Target, a Roadblock/LC7 domain-containing protein from Hymenobacter: MSAATSQPEKVIQLIKAELPGLRVVAAIDVASGKCLASYCRPRAPAAEWVAEHHATTVRQQQLALQAWPGRPEQLTDMLIPMRRHLHLLRVARKGEWFVYLAVKADELSLALAREVLRMAMKRAGC

Starting design, a 67-residue minibinder: DNEKFIVEWFNSLSKIQQALTLALYERVVKLLQEKERKYKLTEEQKEYVEDYIETYEILKEVVKEDS

The predicted pose of the binder on its target:
């Protein structure tokens, strides 16, 4: 048995267990874009290949929310729909890393995918 | 094909959110096209890039028709 499962690895294993249609899941450091942990199906792009532009997206959205007049808001999750896939991401509570996942648009309920992501991160303590 | 959902979702966003969203898609598309020019992409990577480009084109059409 593994003696040291990180929060990123724990989250990924919880999501894999609950979303059988999952194509890609990755935990990504916001500042560096480095992939902390990942899982990809054999015919999906490697998580490291996609990680940088997703980190850029998160950084840009965090900046936009911090610049918003009134009460500052923190980015929690973001939907990035595509013609053939749905991409979701959710930022850890301290804002330092996030989890990204992709599923085919016609295979999974958006509501289910969002809830699985939320609960996996909650159960992992992030 | 998820185009109807994309259009409905995008139209539900505020004008500011629409602008930020379009800018983010544009930035990612430009980055991915640069990678496509510099490297031989796998078929999976090409499909990923194509999905992004096609979605960005949908969003540009929505903005153009709304102006």
């Amino acid at each position: 048995m593994s003696a040291a499962t990180s929060q990123p690895e724990k989250v990924i294993q919880l999501i894999k267990a609950e979303l059988p249609g999952l194509r890609v899941v990755a935990a990504i450091d916001v500042a560096s874009g480095k992939c902390l942990a990942s899982y990809c199906r054999p015919r999906a792009p490697a998580a490291e290949w996609v990680a940088e532009h997703h980190a850029t997206t998160v950084r840009q959205q965090q900046l936009a929310l911090q610049a918003w007049p009134g009460r500052p808001e923190q980015l929690t999750d973001m939907l990035i729909p595509m013609r053939r896939h749905l991409h979701l991401l959710r930022v850890a509570r301290k804002g330092e890393w996030f989890v990204y996942l992709a599923v085919k648009a016609d295979e999974l309920s958006l509501a289910l995918a969002r809830e699985v992501l939320r609960m996996a991160m909650k159960r992992a303590g992030c | 094909d998820n185009e109807k959902f994309i259009v409905e979702w995008f139209n539900s966003l505020s004008k500011i959110q629409q602008a930020l969203t379009l800018a983010l898609y544009e930035r990612v598309v430009k980055l991915l096209q640069e990678k496509e020019r510099k490297y031989k992409l796998t078929e999976e990577q090409k499909e990923y890039v194509e999905d992004y480009i096609e979605t960005y084109e949908i969003l540009k059409e929505v903005v153009k028709e709304d102006s």

The site combined a target strand and loop, M78 to R84, with a helical face running from W49 to Q61. The binder's first helix lay against target L79 and P81, its second crossed the helical face, and its third reached from target P45 to R83. All structures and effects here were computed, with each outcome based on how a structure prediction model rated the interface. Changes are numbered along the binder, and the reference is the best design so far, initially the starting one.

The first candidate changed F to A at position 5, W to F at 9 and T to F at 55, and predicted binding was much weaker. F5 and W9 had covered target L79 and P81, while T55 had hydrogen bonded to the target R83 backbone. The candidate could not be placed reliably, so its contacts offered no explanation.

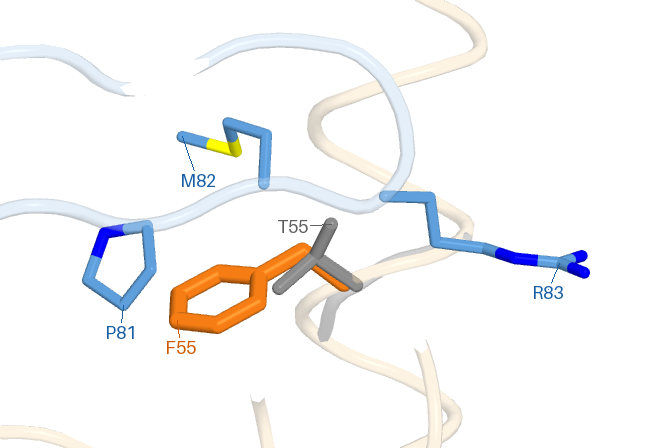
T to F at 55, overlaid on the earlier pose near target P81, M82 and R83, with the old side chain gray, the new one orange and the target blue. Here and below, any dashes link polar atoms that lie close in one sampled model; the discussion ignores those that don't recur across predictions.

With Y to R at position 25 and E to P at 54, predicted affinity decreased sharply. R25 kept the hydrogen bond to the target P81 backbone but lost the ring's contact with I80 and M82. P54 gave up salt bridges to target R83 and R84, and may also have strained its helix.

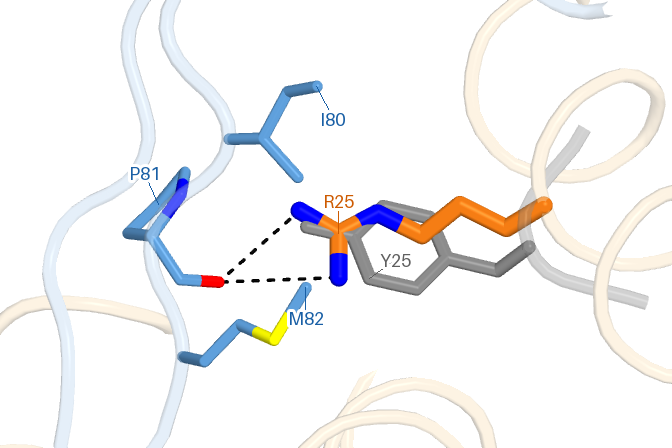
Y to R at 25, beside target I80, P81 and M82.

Changing F to K at position 5 and Y to F at 25 made the modelled interaction far weaker. Lysine abandoned the nonpolar patch of target L79, P81 and L110. F25 still met target I80 and M82, but had no hydroxyl to bond with the P81 backbone.

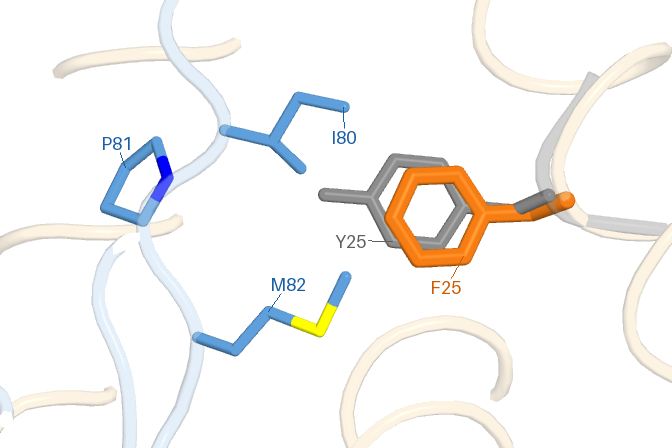
Y to F at 25, beside target I80, P81 and M82.

Next came L to E at position 41 and Q to S at 45, with a large drop in predicted affinity. Both positions lost touch with target W49, which Q45 had leaned on and L41 had grazed. Binder Y48 also lost its hold on target H53, so the cost may have spread beyond the changed residues.

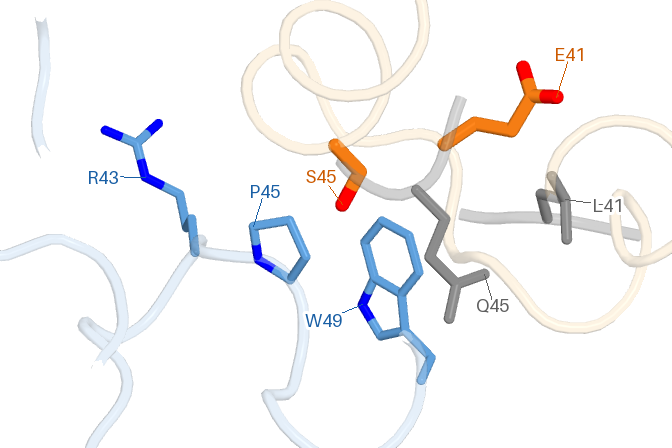
Q to S at 45 and L to E at 41, near target R43, P45 and W49.

Predicted binding was stronger with E to P at position 44, Q to E at 45 and Y to E at 48. P44 kept the contact with target R43 to P45, and E45 stayed on W49. E48 touched less than the tyrosine had but still hydrogen bonded to target H53, which binder L32 and Y52 now reached too. Proline often suits the beginning of a helix, though no change was tested alone. This became the reference.

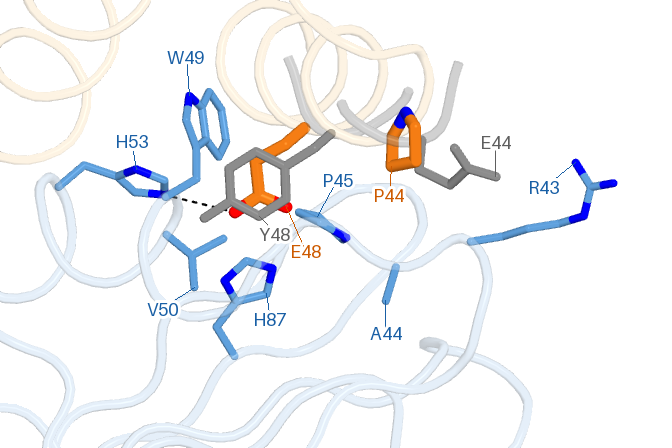
Y to E at 48 and E to P at 44, with target R43 to P45, W49 and H53.

I to V at position 6 and L to Q at 20 left predicted affinity about the same, and the reference stood. Valine kept target P81 and M82 while losing R83. L20 had only brushed target Q61 and A64, so glutamine probably had little to lose.

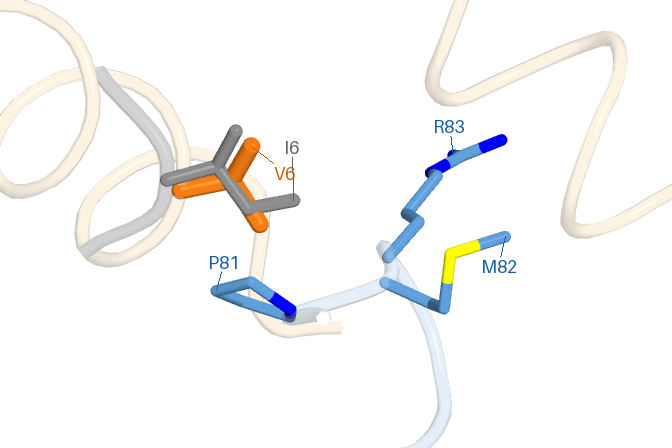
I to V at 6, against target P81, M82 and R83.

The modelled interaction got stronger with L to E at position 31 and E to D at 54, and both were carried forward. E31 stayed against target H53. The shorter D54 kept the salt bridges to target R83 and R84 and now rested against R83, while binder R27 gained a hydrogen bond to target T57. A closer fit of the acid to the arginines may have contributed.

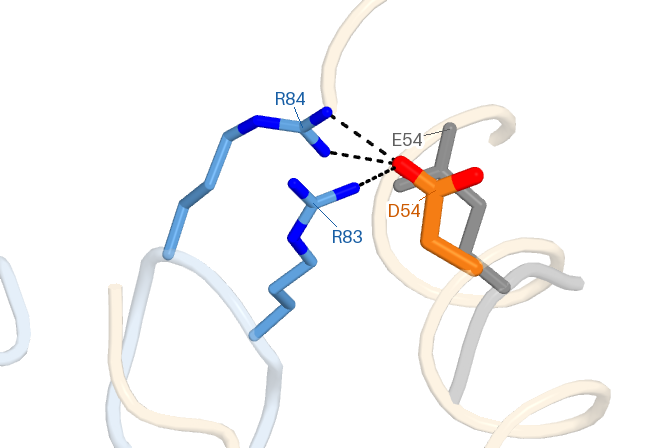
E to D at 54, beside target R83 and R84.

A candidate with I to V at position 6, E to Q at 50 and I to V at 53 showed no real change in predicted binding and was not kept. Valine again lost only target R83. Position 50 just skimmed target R84 and position 53 had no lasting contact, which probably explains their tolerance.

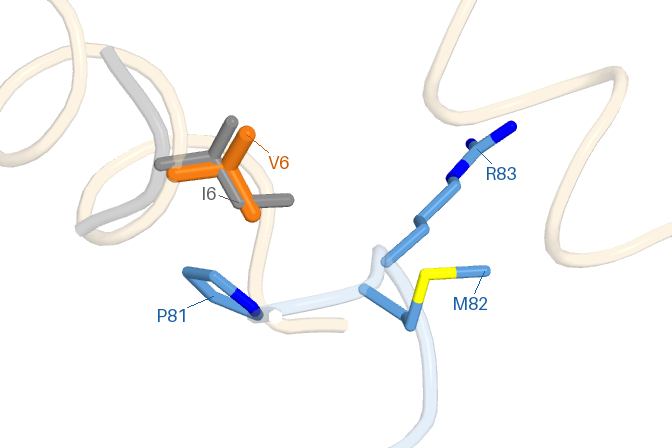
I to V at 6, with target P81, M82 and R83.

With L to M at position 24, E to Q at 45 and Y to W at 52, predicted affinity increased, giving a new reference. M24 added target I80 to its contacts with T57 and M78, and the restored Q45 stayed on W49. W52 traded target H53 for H54, I80 and H87 while keeping M82. Flexible methionine and the larger ring plausibly filled the space between the target's helix and strands better, though their shares could not be separated.

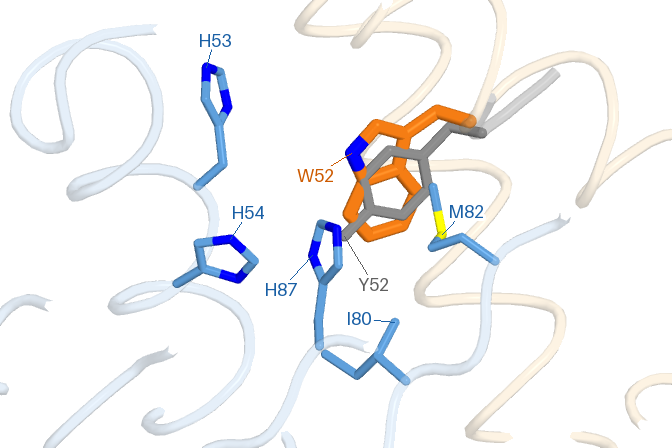
Y to W at 52, among target H53, H54, I80, M82 and H87.

W to A at position 9 and E to L at 31 weakened predicted binding greatly. Alanine left target L79 uncovered and scarcely reached P81. L31 still touched target H53 but could not hydrogen bond to it as E31 had. Earlier references had carried leucine there, so I suspect the missing tryptophan more.

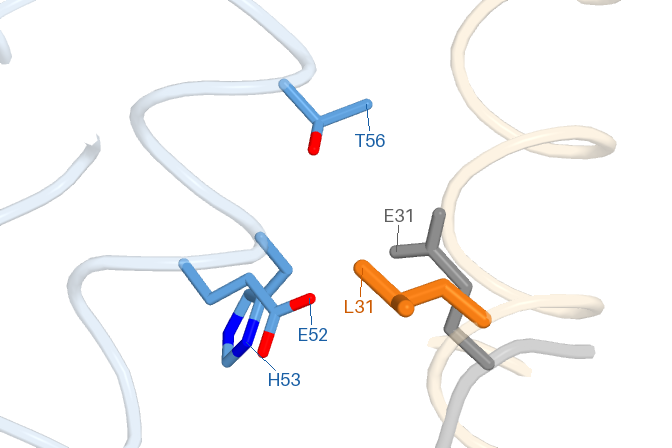
E to L at 31, near target E52, H53 and T56.

Predicted affinity decreased with L to E at position 20 and D to R at 51. E20 lost contact with target A64. R51 kept a hydrogen bond to target H85 but lost those to the backbone of R83 and R84. A short acid can accept bonds from backbone amides, whereas arginine cannot and brings positive charge to an already positive loop.

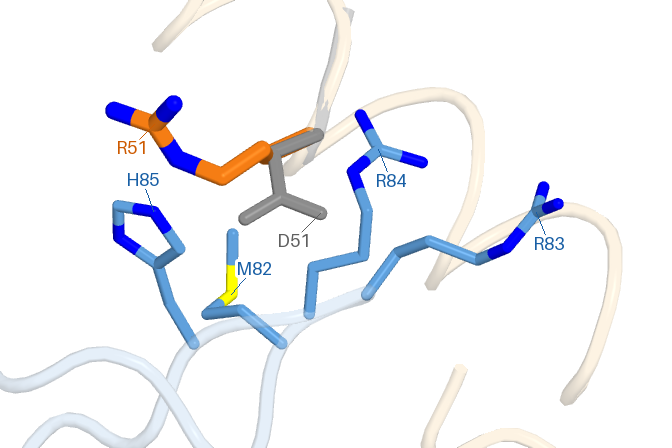
D to R at 51, beside target M82, R83, R84 and H85.

The next candidate changed N to I at position 2, R to Y at 27 and K to T at 35, and the modelled interaction got much weaker. Each change removed hydrogen bonds: N2's to the backbone of target M82 and R83, R27's to target H53, T57 and Q60, and K35's to target W49 and H53. The replacements kept some surface contact, which apparently could not compensate.

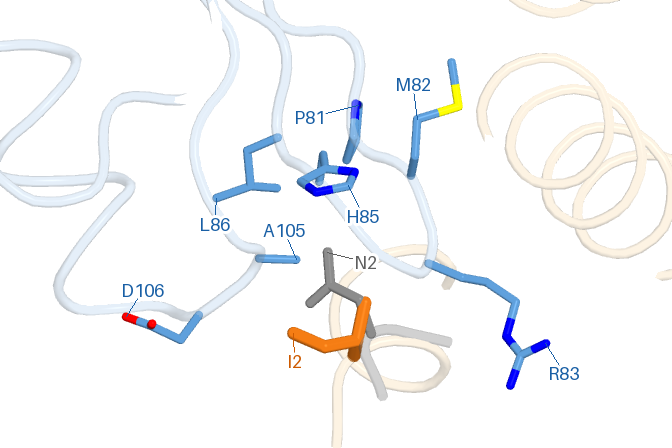
N to I at 2, near target M82, R83 and A105.

Q to V at position 45, D to S at 54 and T to D at 55 gave far weaker predicted binding. V45 still met target W49. The salt bridge to target R83 moved from position 54 to 55, with S54 keeping a hydrogen bond. Binder D1 lost its own bridge to that arginine and N2 its bond to target M82, suggesting that moving the acid disturbed the arrangement around the loop.

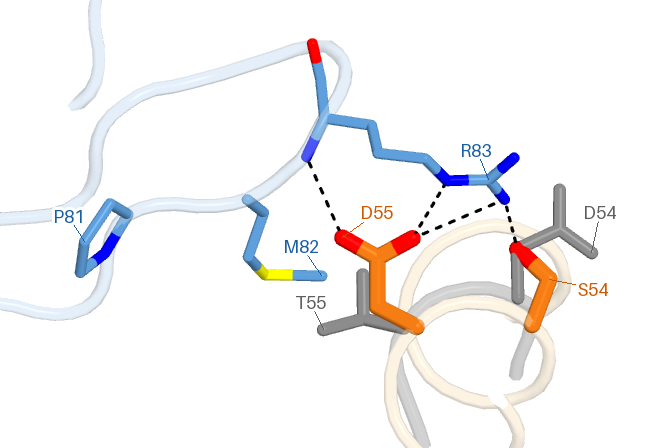
T to D at 55 and D to S at 54, near target P81, M82 and R83.

For Y to F at position 25, E to Q at 48 and E to D at 50, predicted affinity fell steeply. Q48 lost target V50, and position 50 remained marginal. F25 touched target I80 and M82 but again lacked the bond to the P81 backbone. Both candidates with F25 fared badly, which pointed to the hydroxyl without isolating it.

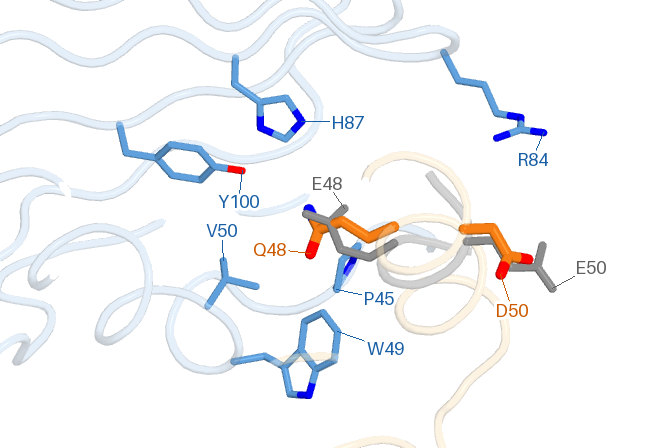
E to Q at 48 and E to D at 50, with target P45, W49, V50 and R84.

Changing I to L at position 6, K to P at 35 and E to R at 48 weakened the modelled interaction considerably. L6 kept only target P81, and R48 lost target V50 while hydrogen bonding to Y100. P35 gave up target W49 and H53 entirely and may have distorted the second helix.

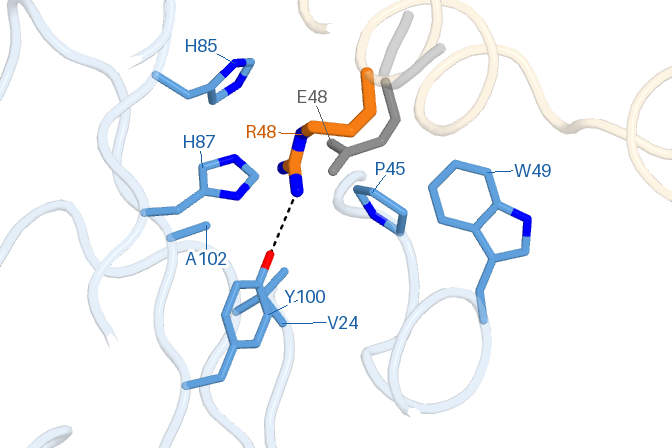
E to R at 48, near target P45, W49 and Y100.

Predicted binding was weaker with D to L at position 1, N to W at 2 and F to R at 5. L1 lost the salt bridge to target R83, and W2 lost the backbone hydrogen bonds. R5 left target L79, P81 and L86 to bond with the backbone of M82 and R83, perhaps partly replacing N2.

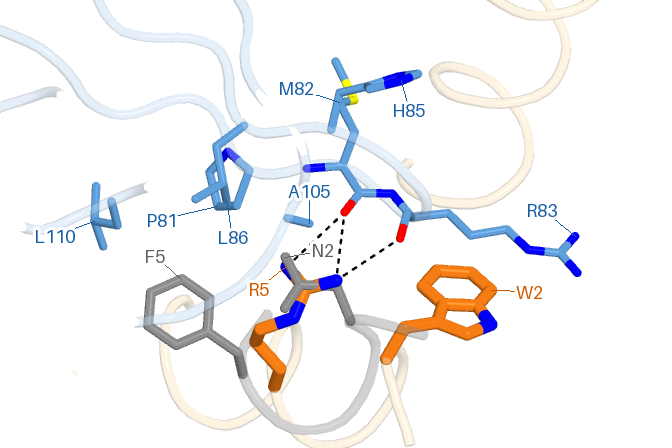
F to R at 5 and N to W at 2, near target P81, M82, R83 and L86.

D to N at position 1, K to P at 35 and L to E at 41 caused a large decrease in predicted affinity. Neutral N1 could not form the salt bridge to target R83. P35 and E41 both came away from target W49, probably leaving its ring less well covered.

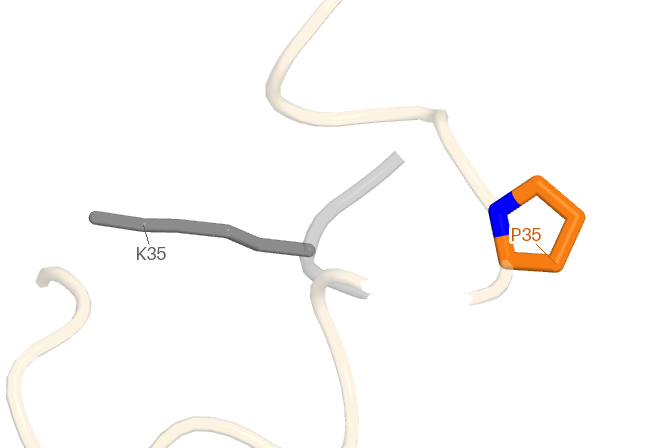
K to P at 35, with the old binder overlaid on the new pose and no target residue near enough to draw.

With I to V at position 6 and V to I at 28, the modelled interaction was essentially unchanged, and so was the reference. V6 once more held target P81 and M82, while I28 only grazed target H53 and T57.

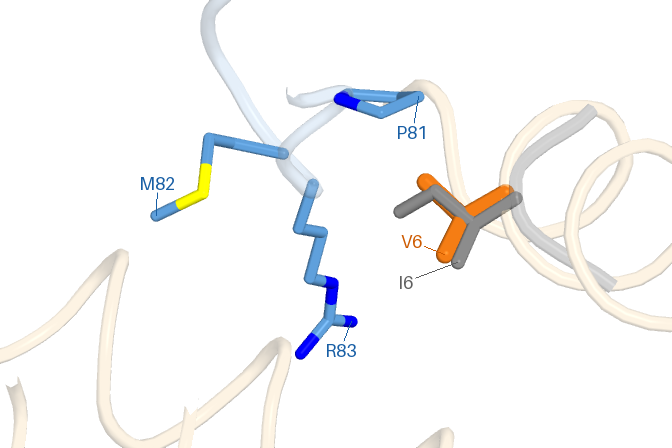
I to V at 6, next to target P81, M82 and R83.

M to F at position 24, V to A at 28 and K to L at 35 made predicted binding much weaker. F24 met the same target residues as methionine, T57, M78 and I80, and position 28 stayed peripheral. L35 touched target W49 but formed no hydrogen bonds, and binder R27 and L32 lost contact with target H53. Those losses offered the clearest explanation, though a poor fit of the rigid F24 ring was also possible.

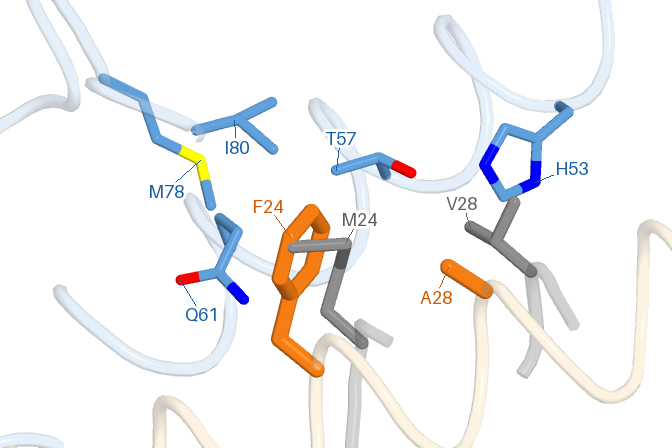
M to F at 24 and V to A at 28, near target H53, T57, M78 and I80.

The best design overall carried M24, E31, P44, E48, W52 and D54, and its predicted binding was far stronger than the starting design's, with a confidently modelled interface: DNEKFIVEWFNSLSKIQQALTLAMYERVVKELQEKERKYKLTEPQKEEVEDWIDTYEILKEVVKEDS

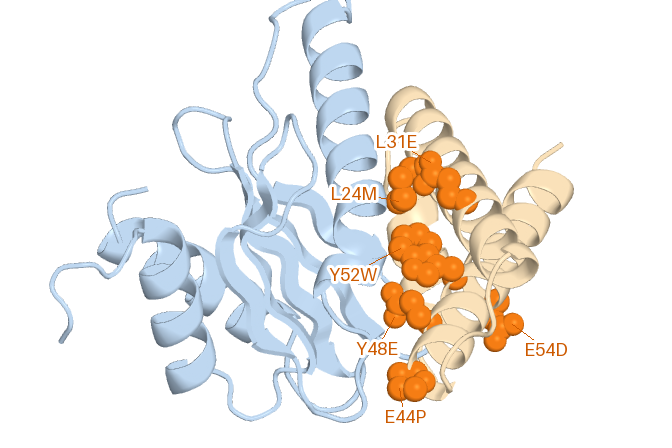
The final complex, with the target pale blue, the binder pale orange and side chains that differ from the start as orange spheres.

Since changes always came in groups, the advice for any one position is an inference. The predictions favor aromatic binder residues at 5 and 9 over target L79 and P81, isoleucine or valine at 6, and M24 and W52 around target I80. At 25 they favor tyrosine, which offers both a ring and a hydroxyl for the target P81 backbone. Around target M82 to R84, they favor aspartates at 1, 51 and 54, with N2 and T55 bonding to the backbone.

Along target W49 to Q60, the predictions favor long polar side chains, namely R27, E31, K35 and E48, with L41 and Q45 covering W49 and P44 near the start of the third helix. They argue against shrinking or charging the aromatic positions 5 and 9, putting proline at 35 or 54, placing a positive charge at 51, and trading hydrogen bonds for nonpolar contact alone.